# Side-chain replacements in a minibinder against a flavin reductase-like protein

Target, a Sphingomonadaceae flavin reductase-like domain-containing protein: MCLSGIDSATFRSVLSSYATGVAVMTCTARDGRTGVMTVNSFASLSLDPPLVLWSIDKACDQMPAFADTDHYAVNILSAEQQDISNRLAMPGEDKLRDIPHEKGAGDAPLLPGCCAQIQCEIAERVEGGDHLILIGRVLATARSERDPLVYHGGGYRALK

Starting binder, 90 residues: VDEDDFLSHLSPEERELRRRVVEYAKKKGYDKEDVIYFRQFLYRLMKYGELNVEDYDADNATDEELQAIIDFLKEYGEEIDPAEFINDNV

A model of the two together, with the target as the first chain:
Amino acid sequence: MCLSGIDSATFRSVLSSYATGVAVMTCTARDGRTGVMTVNSFASLSLDPPLVLWSIDKACDQMPAFADTDHYAVNILSAEQQDISNRLAMPGEDKLRDIPHEKGAGDAPLLPGCCAQIQCEIAERVEGGDHLILIGRVLATARSERDPLVYHGGGYRALK
Amino acid sequence: VDEDDFLSHLSPEERELRRRVVEYAKKKGYDKEDVIYFRQFLYRLMKYGELNVEDYDADNATDEELQAIIDFLKEYGEEIDPAEFINDNV
């Protein structure tokens, strides 16, 4: 499918030039199912009120869980968590079965070993083409001394 | 909430082929995790133009054609780097 004259592979290559952190978004749906997805689309949005955002592909197998919840957590991954990042980027059910975790607001899973964490209630869901933007109102934050996991050029990078 | 509620950006033909591949995989006894992988990999291939739904008659695809699609999805899954799924969430 032609994407309005912009080649998809070329566009993704250009986007990968923008270095990001890596986050695992987590939630617990009303039916008890966990939603878990590794993303690089996390961004700050507002200080007053305190808001963040991220986007999820609408056809992602985790989308139904994020559609059926009022909260999510942002698990900003540390440099030591590449294996967690890779694991949780892939599709699957019960993706946290072998990963010990605690629960935060709305029973959203909080992963151990992160660089930082942000707990959110969902303020708004906004259509963005083939993605849905999830705007979160920040309820709680935590930070560690760990270095962040960095993503650039289709791969992970270490901070100097 | 049903995943189909979020698929309005897919054509009816894309949705039907995806449904038939999933139904066939279940009938053949693939485990639940494999079926999830097939569904998601098929979506990815359609999204990026690597599988053209017009090459199939989605309503009438034979079991042989559906199995050939599954065989291709297995090969695709073996070759993909999980870090590329991160990049594809943009």

The site included the target's D57–D61 and M90–E93 loops, R12, T38–N40, Y151 and Y156. The binder met it through its N-terminal loop, helix 2 and helix 4.

All structures and binding effects here were computed, not measured. Each variant was compared with the reference, the best design so far, and every replacement was in the binder.

## 1. E3→D/K47→R/D88→E

Binder E3 lay against target P64, K47 formed salt bridges with target D57 and D130, and D88 with target R12. Predicted affinity fell. E88 still paired with R12, but D3 had no steady contact and R47 kept only the D130 bridge. Preserving charge was evidently not enough, perhaps because reach mattered too.

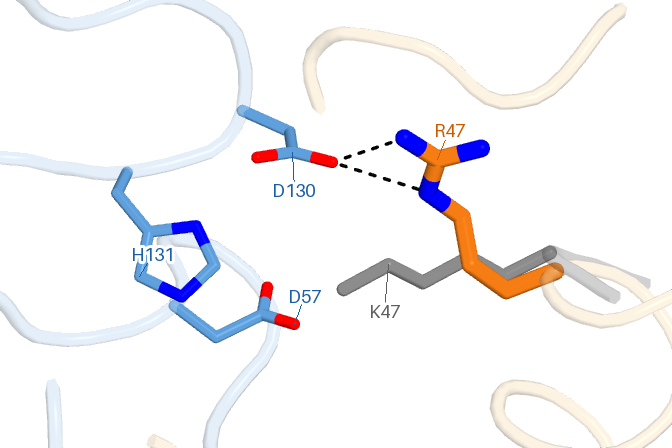
K47→R near target D57, D130 and H131, with the old side chain gray, the new one orange and target residues blue. Throughout, dashed lines are the polar contacts of just the one model drawn; only those that persist from model to model count as bonds in the text.

## 2. E3→G/P82→A/F85→K

Binder E3 touched target P64, while helix 4's P82 and F85 covered target M90 and its neighbors. The variant underperformed badly in silico and could not be placed reliably. Losing two nonpolar rings around a methionine may have contributed.

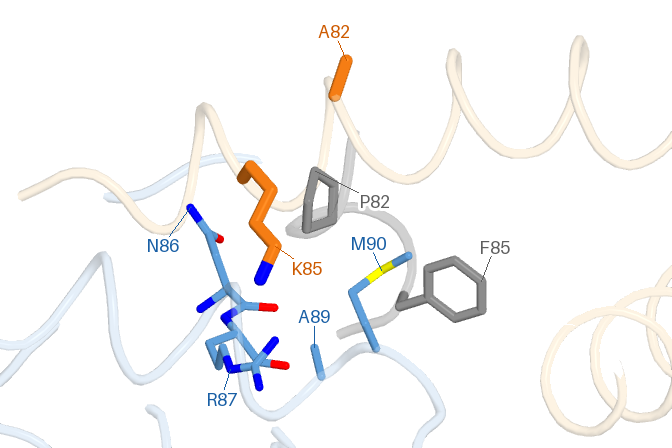
F85→K and P82→A, overlaid on the earlier pose, near target N86, A89 and M90.

## 3. E3→I/Y48→M/A83→I

Besides the E3 contact, this set involved binder Y48, against target R12, and A83, which touched target Y156 and hydrogen-bonded through its backbone to target Y151. It came out far behind in the prediction, with an uncertain binding mode. A branched isoleucine might have crowded the tyrosines.

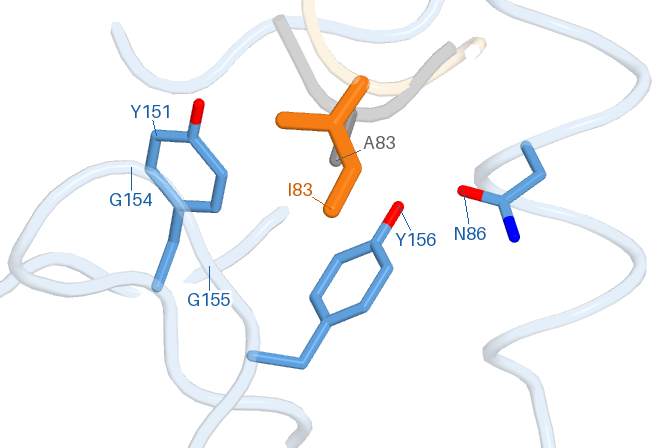
A83→I near target Y151, G154 and Y156.

## 4. L7→Y/H9→R/V90→Q

The binder's loop residues L7, H9 and V90 rested on target A59, D130 and L15, respectively. Predicted affinity dropped, and no dependable pose emerged. Possibly the two small hydrophobic contacts suited neither a bulky tyrosine nor a polar glutamine.

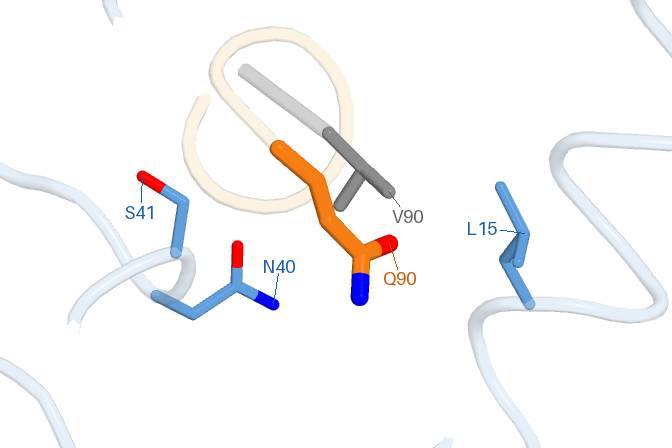
V90→Q near target L15, N40 and S41.

## 5. V1→R/P82→V/E84→K

Binder V1 contacted target A67 and D68, P82 met target N86 and M90, and E84 grazed target Y151. This variant fell far behind in the prediction and its placement was unresolved. Added positive charge or the lost proline could have been responsible.

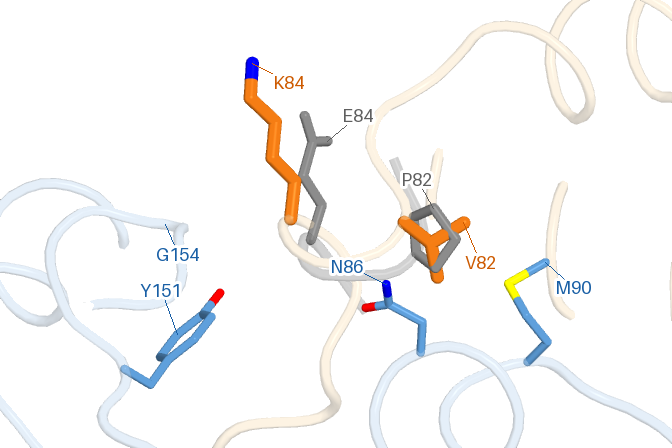
P82→V and E84→K near target N86, M90 and Y151.

## 6. Y48→S/E84→W/N87→Y

Binder Y48 leaned on target R12; E84 brushed target Y151, and N87 lay against that ring and bonded to it through its backbone. Predicted affinity fell steeply, leaving no trustworthy pose. Two added aromatics may have overfilled the space by Y151, while serine offered R12 little surface.

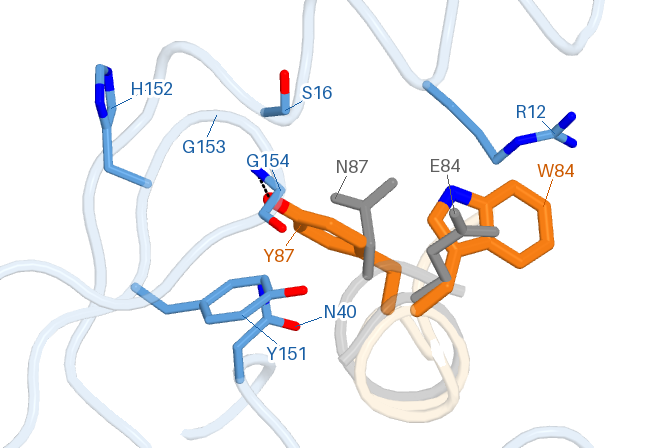
N87→Y and E84→W near target R12, N40 and Y151.

## 7. I36→V/Q40→N/K47→L

In binder helix 2, I36 and Q40 both touched target D61 and P91, Q40 hydrogen-bonded to the target's A59 backbone, and K47 bridged target D57 and D130. The variant heavily underperformed in silico, without a reliable pose. Shorter side chains may have fallen short of the loops, and leucine could not form salt bridges.

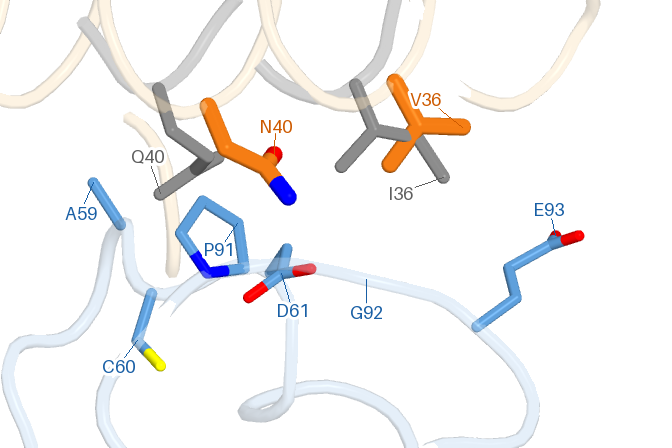
Q40→N and I36→V, overlaid on the earlier pose, near target A59, D61 and P91.

## 8. F41→V/I86→Q/D88→Y

Binder F41 touched target M90, I86 nestled among target T38–N40, Y151 and Y156, and D88 paired with target R12. The prediction put this variant far behind and left its position uncertain. A polar amide in the isoleucine's largely hydrophobic niche was one plausible cause, the lost charge pair another.

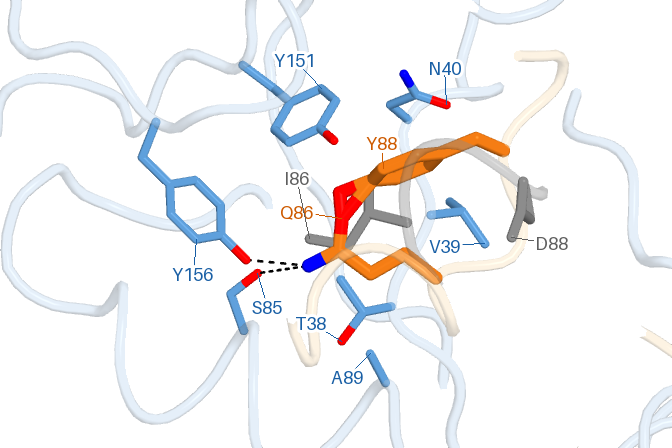
I86→Q and D88→Y near target V39, Y151 and Y156.

## 9. K32→E/E84→D/D88→A/V90→L

Binder K32 and D88 formed salt bridges with target E93 and R12; E84 skimmed target Y151, and V90 met target L15. Predicted affinity fell sharply, with no convincing pose. Neither bridge remained chemically possible, and E32 would probably have repelled E93.

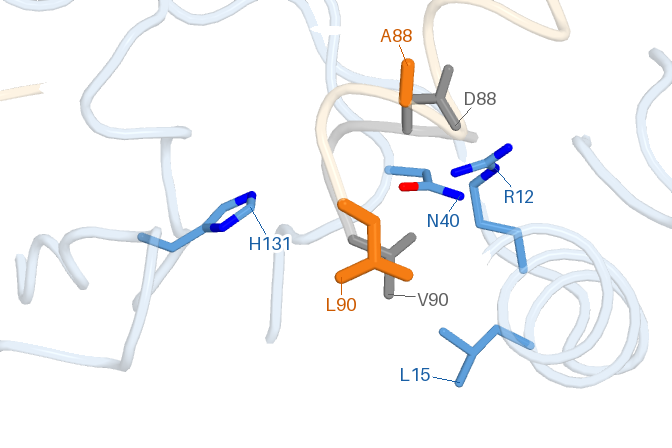
V90→L and D88→A near target R12, L15 and N40.

## 10. H9→F/D59→A/N87→G

Binder H9 touched target D130, N87 sat against target Y151, and D59 had no steady partner. The variant came out ahead in the prediction and became the reference. F9 spread across target K58, A59 and D130, while G87 kept the backbone bond to Y151. Binder Y48 gained target S8 and A9, and E84 a backbone bond to target R12, although K47 lost its bridge to target D130. Broader ring contact and less bulk in helix 4 may both have helped.

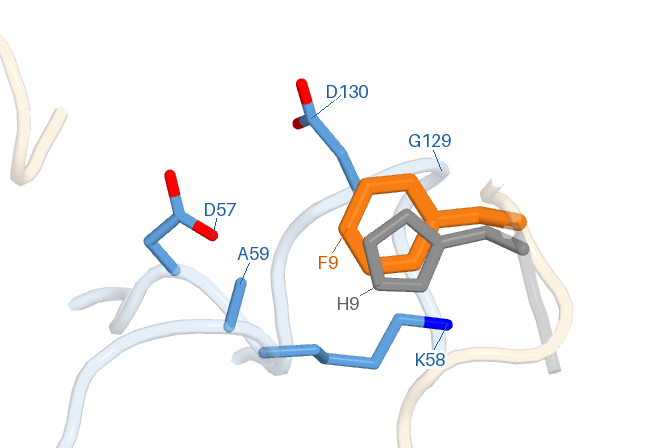
H9→F near target K58, A59 and D130.

## 11. V1→A/R18→A/A83→S/G87→D

Binder V1 touched target D68, R18 grazed target A59, and the A83 and G87 backbones bonded to target Y151. The variant underperformed in silico. Both backbone bonds disappeared, and D87 lay instead by target M37–V39 and H131, close to the like-charged target D57. Binder Y43 also lost its hydrogen bond to D57. These losses and the repulsion probably outweighed the new contacts.

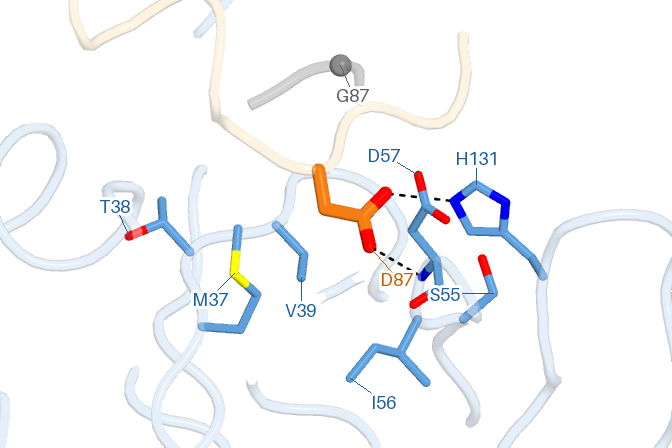
G87→D, with the old binder overlaid on the new pose, near target T38, D57 and H131.

## 12. K32→R/Y37→M/E65→Q

Binder K32 paired with target E93, Y37 covered target M90 and P91, and E65 had no lasting contact. Predicted affinity was essentially unchanged, so the reference stayed. R32 and M37 kept the same partners, suggesting that both positions tolerated such substitutes.

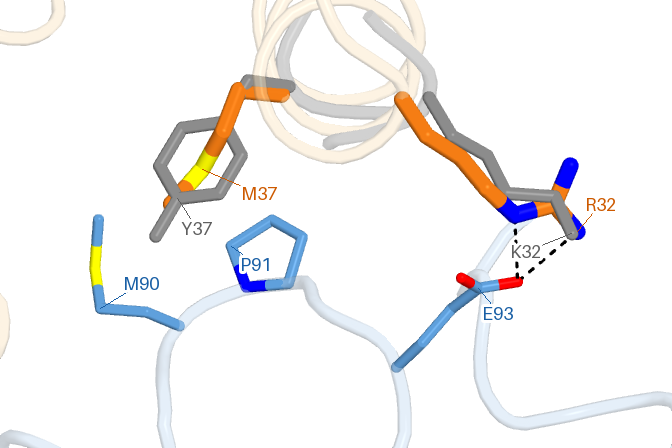
Y37→M and K32→R near target M90, P91 and E93.

## 13. K32→R/F72→R/I80→V

Binder K32 bridged to target E93, I80 only brushed target M90, and F72 had no regular partner. Predicted affinity rose, and all three replacements were carried forward. Their own contacts stayed alike and did not explain the gain. Elsewhere, binder Q40 bonded to the target's D61 backbone and F85 regained target A89, hinting at an indirect adjustment.

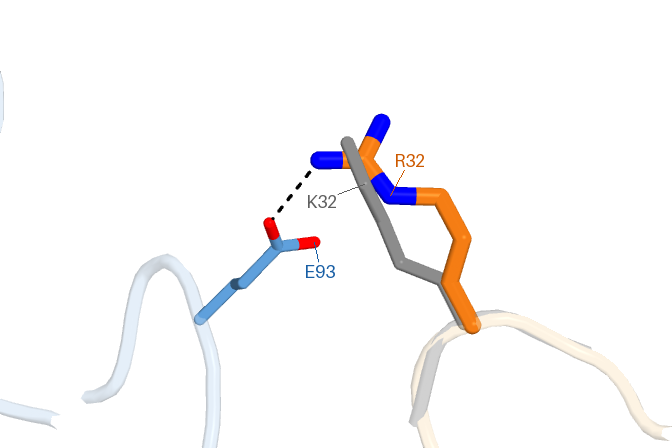
K32→R beside target E93.

## 14. D2→S/S8→E/Y37→M/R39→K

Of these binder residues, only Y37 steadily engaged the target, lying on P91 and hydrogen-bonding to its backbone. The variant outperformed the reference in silico and replaced it. M37 stayed on P91 without the hydrogen bond, S2 grazed target P64, and E8 and K39 found no steady partners. The contacts offered no clear explanation.

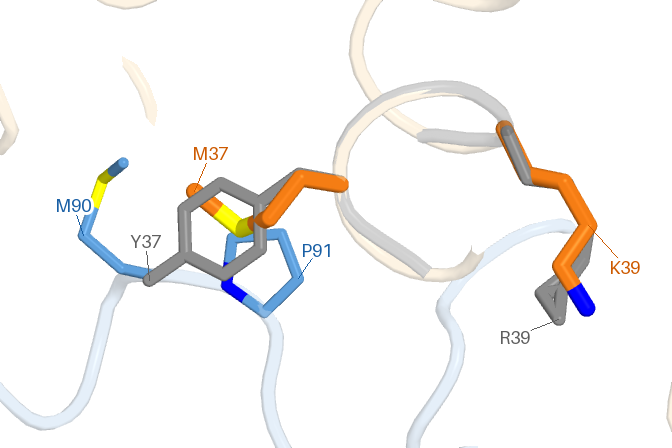
Y37→M and R39→K near target M90 and P91.

## 15. F9→G/M37→K/G87→N

Binder F9 covered target K58, A59 and D130, M37 touched target P91, and G87 bonded to target Y151. Predicted affinity dropped steeply. G9 lost its contacts, K37 scarcely reached P91, and N87 touched Y151 without the backbone bond. Two of the changes removed nonpolar surface, a likely cost that a new salt bridge from binder E8 to target K58 did not offset.

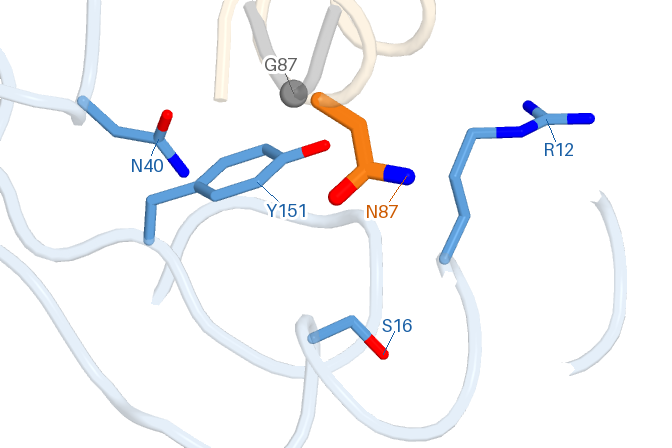
G87→N near target R12, N40 and Y151.

## 16. I36→Y/Q40→H/G87→Q

Binder I36 met target D61 and E93, Q40 met target C60, D61 and P91, and G87 bonded to target Y151. The variant came out far behind in the prediction. Y36 added contacts and a hydrogen bond to D61, but H40 lost C60 and Q87 lost the backbone bond. Binder F6 and L7 also shed contacts, so the bulkier residues may have shifted the binder.

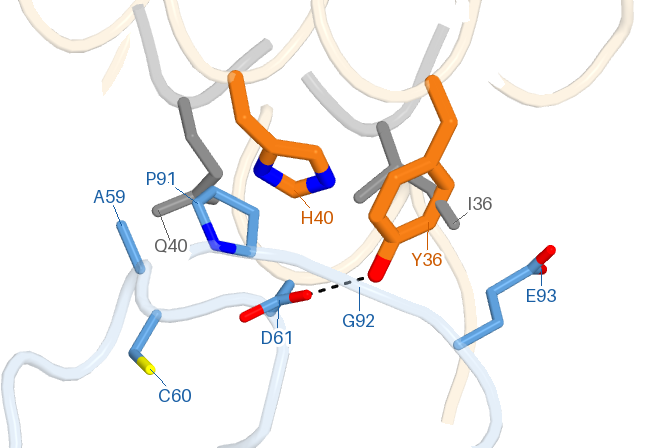
I36→Y and Q40→H near target C60, D61, P91 and E93.

## What the predictions favor

The best design was variant 14, which combined the replacements from variants 10, 13 and 14. It came out far ahead of the start in the prediction, with a confidently modelled interface.

Final binder: VSEDDFLEFLSPEERELRRRVVEYAKKKGYDREDVIMFKQFLYRLMKYGELNVEDYDAANATDEELQAIIDRLKEYGEEVDPAEFIGDNV

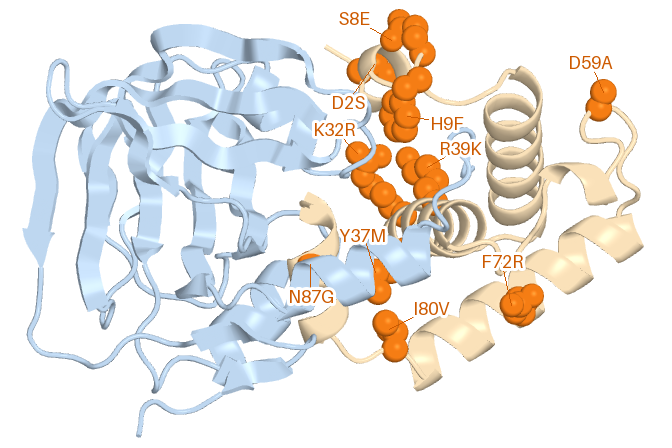
The final complex, with the target pale blue, the binder pale orange and side chains that differ from the start as orange spheres.

Replacements always came in groups, so preferences at single positions remain inferences. The predictions favored hydrophobic binder residues at the main contacts: F6, L7 and F9 around target K58 and A59; F41, P82 and F85 on target M90; methionine or tyrosine at 37 on target P91; and I86 between target V39, Y151 and Y156. Small binder residues, A83 and G87, appeared to suit backbone bonding to Y151.

Polar contacts favored complementary partners: binder arginine or lysine at 32 for target E93, Y43 and K47 for target D57, and Y48 and D88 for target R12. Binder I36 and Q40 fitted beside target D61, and both the smaller and the larger pair tried there belonged to poorly predicted variants. The predictions also argued against removing the salt bridges, putting polar side chains at binder 85 or 86, and adding bulk or negative charge at binder 87.